The target was a PRC-barrel domain-containing protein from Archaea, possibly one domain of a longer chain: MVKLILARQLAGRKLITNDGEEIGRLVDILINEKNGKLETLVVEPNPDNLTMRKMKKEEGLVYIPYTAILAASDYVIVDKKSFM
The starting binder was an antibody Fv, its residues counted straight along each chain and marked H: for heavy and L: for light: VH: QVQLVQSGAEVKKPGASVKVSCKASGYTFTHRHINWVRQAPGQGLEWIGVIDPKNGQTWLDQKFKDRVTITVDKSTSTAYMELSSLRSEDTAVYYCARLPTRVVPSAYWGQGTLVTVSS VL: EIVLTQSPATLSLSPGERATLSCRASESLLSDGFNYLNWFQQKPGQPPKLLIHAASSLASGVPSRFSGSGSGTDFTLTISSLEPEDFAVYFCQQFKTKIHTFGGGTKVEIK

Computed backbone of the complex, before any changes:
Amino acid sequence: MVKLILARQLAGRKLITNDGEEIGRLVDILINEKNGKLETLVVEPNPDNLTMRKMKKEEGLVYIPYTAILAASDYVIVDKKSFM
Amino acid sequence: QVQLVQSGAEVKKPGASVKVSCKASGYTFTHRHINWVRQAPGQGLEWIGVIDPKNGQTWLDQKFKDRVTITVDKSTSTAYMELSSLRSEDTAVYYCARLPTRVVPSAYWGQGTLVTVSS
Amino acid sequence: EIVLTQSPATLSLSPGERATLSCRASESLLSDGFNYLNWFQQKPGQPPKLLIHAASSLASGVPSRFSGSGSGTDFTLTISSLEPEDFAVYFCQQFKTKIHTFGGGTKVEIK
């Protein structure tokens, strides 16, 4: 329950890498509903970001491991090396 | 391109089991649930169940709970639906499908697998 | 279980006419401003094809003569001017929970 509520609160927030690149916006989080673990970030990519232009896209979306998150507040900070 | 390719038609006798396969390609298999839906001749669509390929967790319609097993093989990107204790009313086309989610407004269906149950 | 009731069961019309199809849900499909209702089209011998996502959003590649409206428990699919390829069966589908359901379908046939 708490993890589901937190995941919904993060939806819509911008993702910024640890080196300051705005890579996109979080639109969904895939969870393991058996144990509540967050597994995957579903990102609407910033089309102007060069890193995200190179990322594999599935119907316009980029999928990043949840473990890439370094911090979450008004922005979601991700470790660039965790998903490149 | 996203594709779901199903195994071929089956003819079964009452009391037997059938296992239908659904091979996914064109996307990362673990990113989407696979749904199973059937359609008896001349009838509407009947949802059977769904599987999360990441962890094998399933949700099944109560009608099928005791007779249906849905599984995946991640190494081959293939989902399976097995229906046991077949009856003549199980004669239908069985579809696998990737149905829309709140954020992903697309659907992809397999070509369908006709399962005929006759004595 | 959420029950979807479609009406009419059969709609007999001519090319060029306006078709209006109804789907009613046994409980609200609206949650957090989102309607968990899709429309599918199915022609004989083919799998269903998505027409409308989230009650009103036209799916990719679907002609603009198709539109969806409604919210909560009452939903409508409209075909503004029927083309020959539109004579098919139409299903609504709810995905508010992990347990999905389909409506019984509306067959649109040539008068």
Everything said here about structure or binding was computed, and none of it has been measured.

We began in the third heavy-chain loop, CDR-H3, with the substitution H:R98N. In silico, the H:R98N variant's affinity declined relative to the best design so far, which at this point was the starting design. Neither version gave a binding arrangement the model was sure of, so no contact can be named as lost. What we do know is the chemistry: arginine is long and positively charged, asparagine short and neutral. This target carries many glutamates, so losing a positive charge may have hurt. The starting design stayed in place.

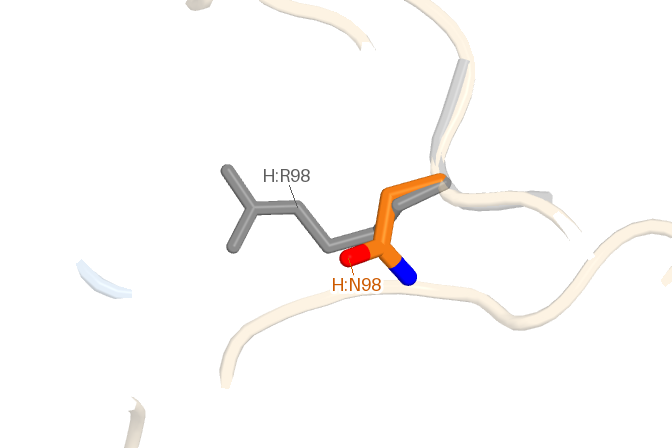
H:R98N, with the old side chain in gray, the new one in orange and target residues in blue, though none lies close enough to be drawn; the old binder is laid onto the new pose. Here and below, any dashes link polar atoms that lie close in one sampled model; the discussion ignores those that don't recur across predictions.

The next mutant carried two substitutions, H:Y108N in CDR-H3 and L:D32Q in the first light-chain loop. H:Y108N/L:D32Q binding outlook: likely negative, by prediction. The first change swapped an aromatic ring for a small polar group, and the second replaced an acid with a neutral amide. Again the contacts were unresolved before and after, so they don't explain the result. Losing the tyrosine ring could plausibly have cost something, but the two changes came together and neither can be blamed alone. Neither was kept.

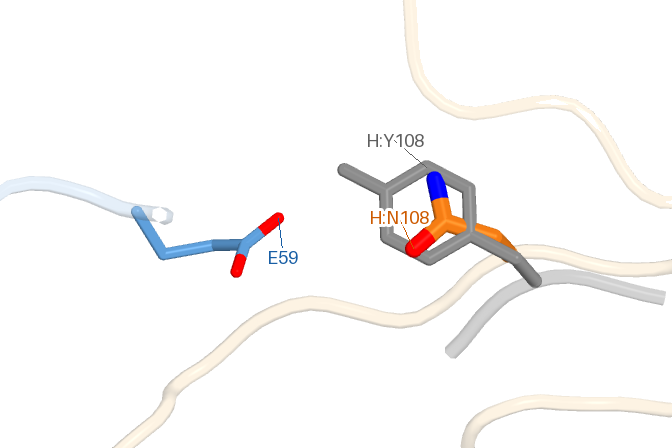
H:Y108N, with target residue E59.

Then we moved to CDR-H2, the second heavy-chain loop, and the substitution H:K54M. The predicted grip of the H:K54M variant on the target tightened. The lysine's own contacts had never been clear in the model. The methionine, though, was placed against E39 of the target. That is a little surprising, since a lysine ought to like a glutamate. One possible reading is that an uncharged, flexible side chain settles against the surface more cheaply than a charged one, which must give up water. H:M54 was carried forward, and this mutant became the best design so far.

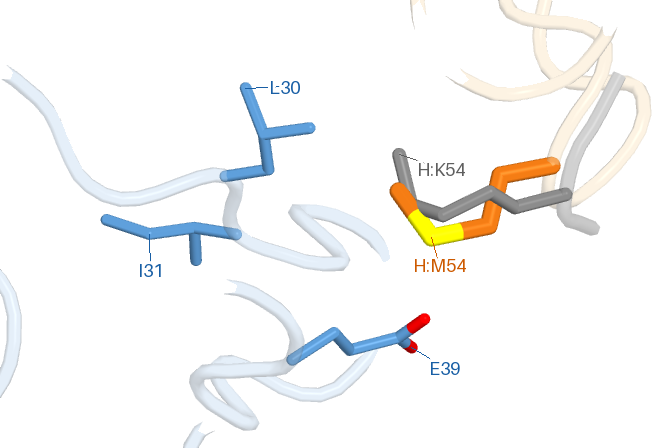
H:K54M, with target residues L30, I31 and E39.

Two positions back in the same loop came H:D52N. According to the structural model, H:D52N left binding to the target unaffected, or near enough. The aspartate had made no lasting contact with the target, while the asparagine formed a hydrogen bond to E33. Removing a negative charge near a glutamate sounds helpful, but the new bond evidently didn't add enough to shift the prediction. The best design so far kept its aspartate.

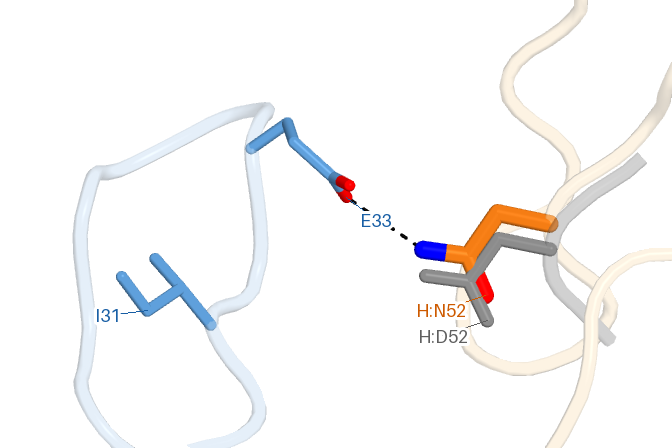
H:D52N, with target residues I31 and E33.

In CDR-H1, the first heavy-chain loop, we looked at H:H31R. In silico, the H:H31R variant's affinity declined sharply relative to the best design so far. The histidine had done two jobs, hydrogen bonding to E58 and resting against Y63, both on the target. With arginine there, the model no longer settled on a clear arrangement. Arginine's charge should have suited E58, so charge alone was not enough. The site may need a side chain that is both polar and aromatic. The histidine stayed.

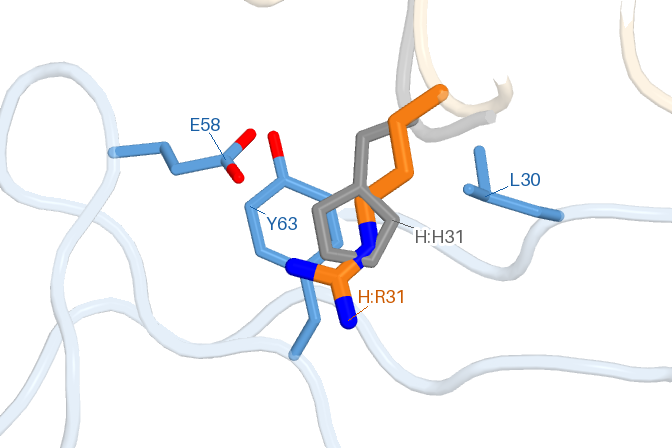
H:H31R, with target residues L30, E58 and Y63.

The following mutant combined H:N55R in CDR-H2 with H:S106R in CDR-H3. H:N55R/H:S106R binding outlook: likely negative, and by a wide predicted margin. Before the change, H:N55 hydrogen bonded to N32 and lay against it, and its backbone also hydrogen bonded to K34. H:S106 hydrogen bonded to E59. None of this could be placed with confidence in the mutant. Two bulky positive groups had replaced two small neutral ones, and crowding is one possible cause, but the pair doesn't tell us which substitution did the damage. Both were dropped.

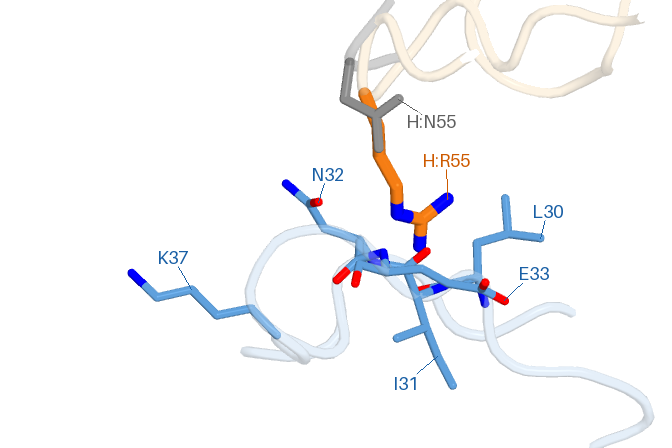
H:N55R, with target residues L30, I31, N32, E33 and K37; the variant is laid onto the earlier design's pose.

H:N55D, on its own, was a much gentler change at the same CDR-H2 position. The predicted grip of the H:N55D variant on the target loosened, clearly but not drastically. The asparagine's contacts with N32 and K34 were those just described, and the aspartate's could not be pinned down. The two side chains are nearly the same size, so charge is the obvious difference. An extra negative group close to E33 may have been unwelcome. The asparagine remained.

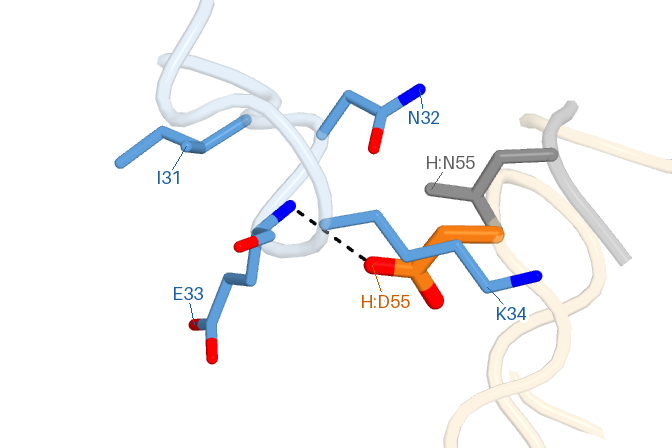
H:N55D, with target residues I31, N32, E33 and K34.

At the far end of CDR-H2 we had H:W59Y. According to the structural model, H:W59Y left binding to the target essentially unaffected. The tryptophan had only grazed E33; the tyrosine hydrogen bonded to it. Elsewhere, H:V103 now sat against D28. Both side chains are aromatic, and that shared character may be why the exchange was tolerated. With no predicted gain, the tryptophan was retained.

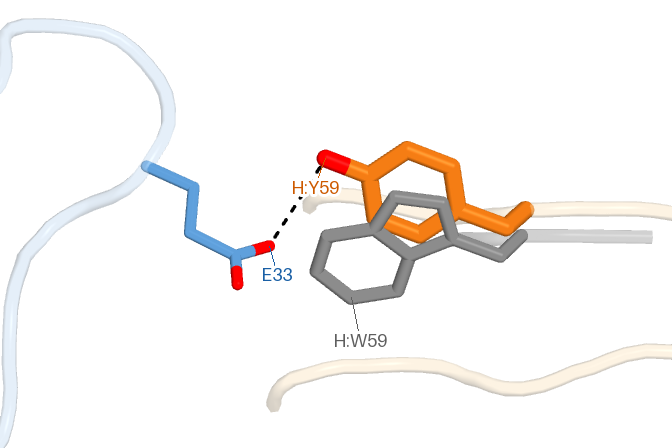
H:W59Y, with target residue E33.

Back in CDR-H1, a double mutant paired H:Y27R with H:H31I. In silico, the H:Y27R/H:H31I variant's affinity declined heavily relative to the best design so far. H:Y27 had made just a light contact with E58, while H:H31 had its hydrogen bond to E58 and its packing against Y63. Neither replacement could be placed reliably. Isoleucine can't hydrogen bond through its side chain, which may have mattered, but with two changes at once the share of each is unknown. Neither was adopted.

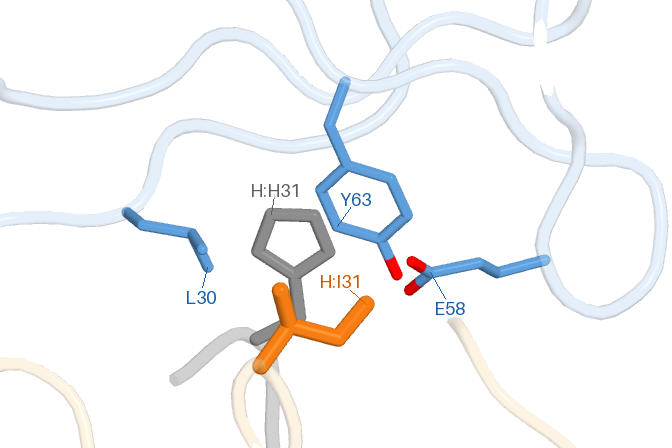
H:H31I, with target residues L30, E58 and Y63; the variant is laid onto the earlier design's pose.

So it was useful to see position 27 alone, as H:Y27K. H:Y27K binding outlook: likely negative, again by a large predicted margin. The tyrosine's slight touch on E58 doesn't account for so big a drop. Nor does charge, since lysine should be attractive to a glutamate. Perhaps the aromatic ring helps the loop hold its shape, though the contacts can't show that. The tyrosine stayed.

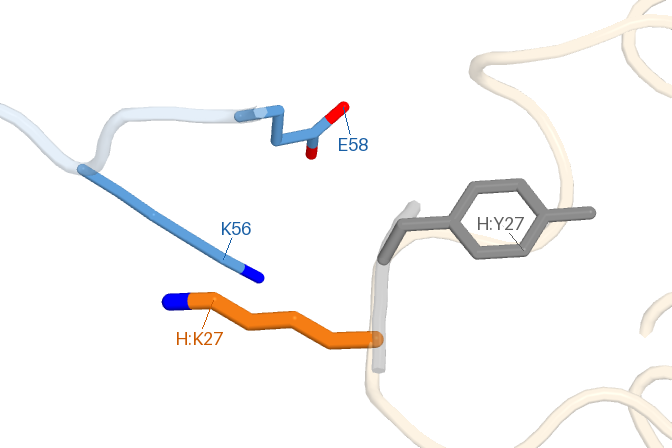
H:Y27K, with target residues K56 and E58; the variant is laid onto the earlier design's pose.

In CDR-H3 came a small trim, H:V103A. The predicted grip of the H:V103A variant on the target loosened greatly. The valine had packed against V27 of the target, one greasy side chain on another. Alanine is also nonpolar but smaller, and no clear arrangement came back for it. The lost hydrophobic surface is a reasonable suspect, even if the size of the fall is more than one contact would suggest. The valine was kept.

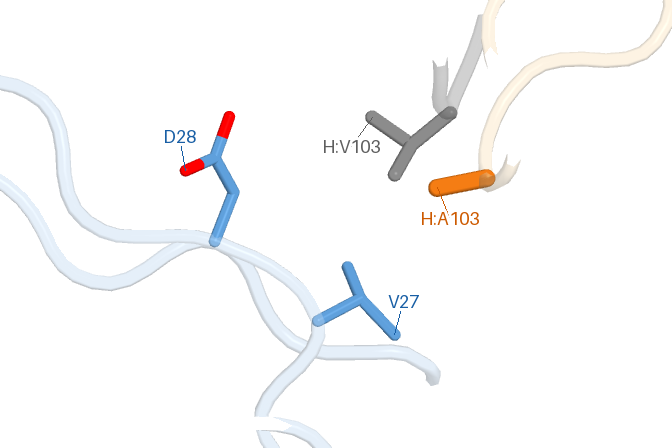
H:V103A, with target residues V27 and D28.

Another pair followed, H:H31R with H:S106K. According to the structural model, H:H31R/H:S106K strongly decreased binding to the target. The old contacts were H:H31 with E58 and Y63, and H:S106 with E59; the new ones were unresolved. We had already seen H:H31R fare very badly alone, so that substitution could be enough to explain the result. What the lysine added or took away stays hidden. The best design so far was unchanged.

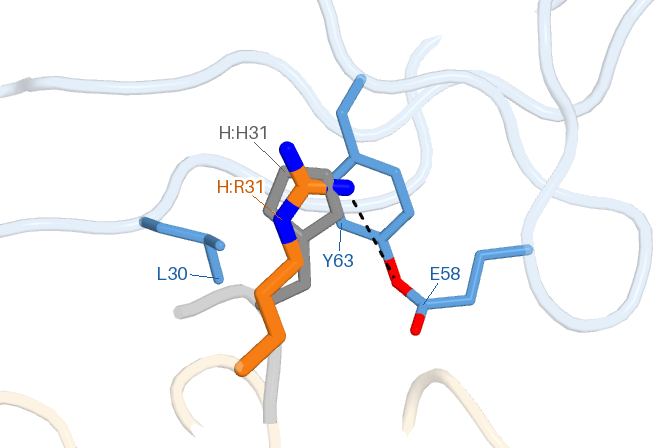
H:H31R, with target residues L30, E58 and Y63.

The same two positions were then changed to greasy residues, H:H31M/H:S106I. In silico, this variant's affinity also fell far below that of the best design so far. Neither methionine nor isoleucine can replace the side-chain hydrogen bonds that H:H31 made to E58 and H:S106 made to E59, which may be part of the trouble. The mutant's own contacts were uncertain, and the two effects can't be separated. Histidine and serine both stayed.

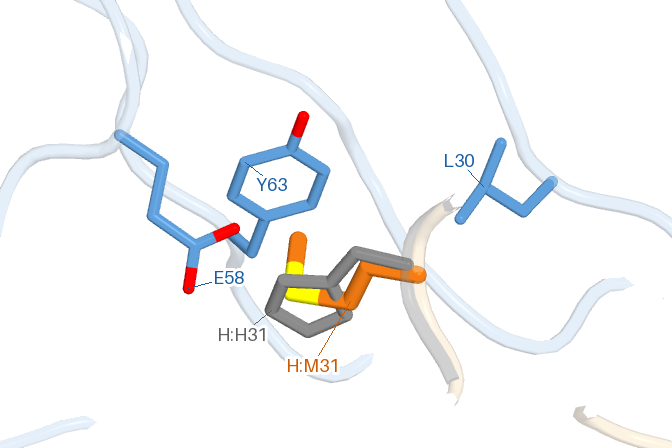
H:H31M, with target residues L30, E58 and Y63; the variant is laid onto the earlier design's pose.

Returning to CDR-H2, we had H:Q57M. H:Q57M binding outlook: likely positive, according to the prediction. The glutamine had rested against K34 of the target. The methionine rested against both K34 and E33, and nearby H:N55 now packed on K34 as well. Methionine is about as long as glutamine but less polar, so it may lie more easily along the carbon portions of those charged side chains. H:M57 joined H:M54 in the best design so far.

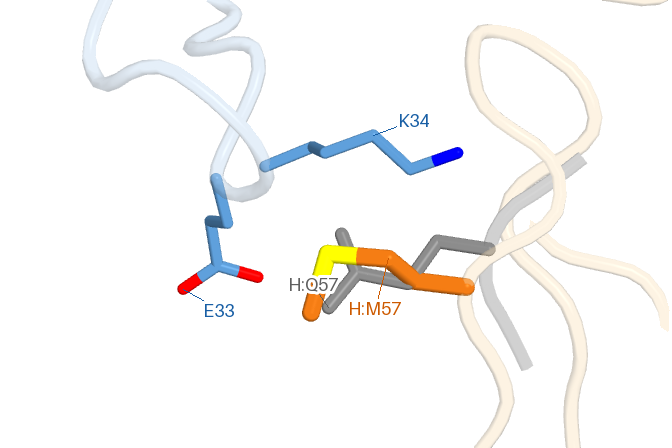
H:Q57M, with target residues E33 and K34.

Next, two substitutions we had met separately were made together, H:D52N/H:N55D. The predicted grip of this variant on the target tightened. H:N52 hydrogen bonded to E33 and packed on it, where the aspartate had made no steady contact. H:D55 kept its packing on N32 and K34 and its backbone hydrogen bond to K34, added packing on E33, and its side chain hydrogen bonded to the backbone of E33 and K34. H:H33 also gained a hydrogen bond to E33. One blemish remained, because H:D55 sat near E33, like charge near like. The pair moved an acid from 52 to 55 without changing the total charge, which may be why the aspartate was better tolerated here. Alone, before H:M57 was present, neither change had helped. Both were carried forward.

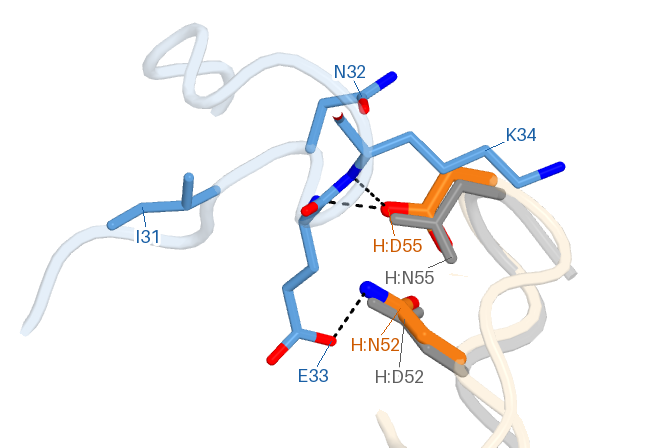
H:D52N/H:N55D, with target residues I31, N32, E33 and K34.

On that background came H:W59S. According to the structural model, H:W59S decreased binding to the target. The tryptophan had packed on E33, and the serine made no steady contact. The hydrogen bonds from H:H33 and H:N52 to E33 disappeared too, along with the packing of H:N52. Serine is small and has no ring, so the loss of aromatic bulk may have left this corner poorly supported. The tryptophan stayed.

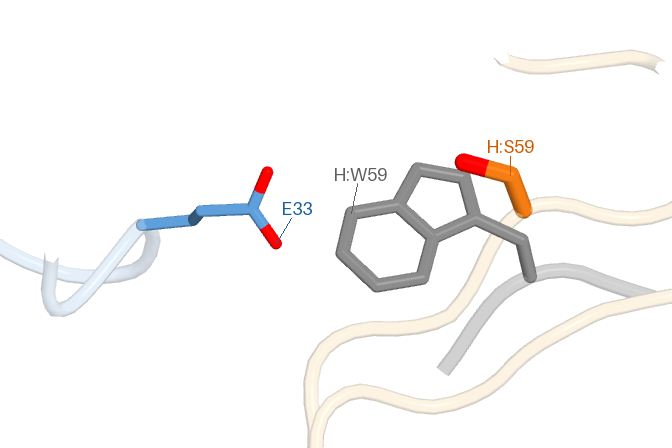
H:W59S, with target residue E33.

That left the H:D52N/H:N55D mutant as the overall best, carrying H:N52, H:M54, H:D55 and H:M57. It was predicted to be far better than the starting design, with moderate confidence in its interface. Its sequence: VH: QVQLVQSGAEVKKPGASVKVSCKASGYTFTHRHINWVRQAPGQGLEWIGVINPMDGMTWLDQKFKDRVTITVDKSTSTAYMELSSLRSEDTAVYYCARLPTRVVPSAYWGQGTLVTVSS VL: EIVLTQSPATLSLSPGERATLSCRASESLLSDGFNYLNWFQQKPGQPPKLLIHAASSLASGVPSRFSGSGSGTDFTLTISSLEPEDFAVYFCQQFKTKIHTFGGGTKVEIK

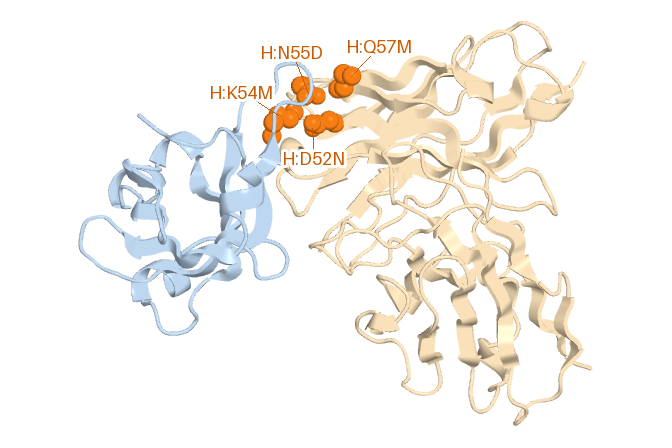
The whole final complex, with the target in pale blue, the binder in pale orange and the side chains that differ from the start as orange spheres.

So what does this target seem to want? The predictions favor a binder that leans on its heavy chain and meets a surface rich in glutamates. In CDR-H1, they favor histidine at H:31, between E58, L30 and Y63; arginine failed there alone, and isoleucine and methionine failed in pairs. They favor tyrosine over lysine at H:27, for reasons the contacts leave open. H:T28, H:R32 and H:H33 also hydrogen bond to the target, but were never varied.

In CDR-H2, the predictions favor flexible, uncharged methionine at H:54 and H:57, and an aromatic residue at H:59, where tyrosine matched tryptophan and serine did not. Asparagine at H:52 and aspartate at H:55 are best treated as a pair, since neither improved the prediction alone.

In CDR-H3, they favor arginine at H:98, which forms a salt bridge with E59 in the final model, and valine rather than alanine at H:103. Serine at H:106 and tyrosine at H:108 both hydrogen bond to E59 and look worth keeping, though they were only ever changed alongside something else. From the light chain, L:K98 adds a salt bridge to E33, also untested.

As for what to avoid, the predictions warn against trimming the valine or the aromatic residue at H:59, and against adding a lone negative charge beside E33. They also warn against assuming that any positive charge will please a glutamate: at H:27 and H:31, it didn't.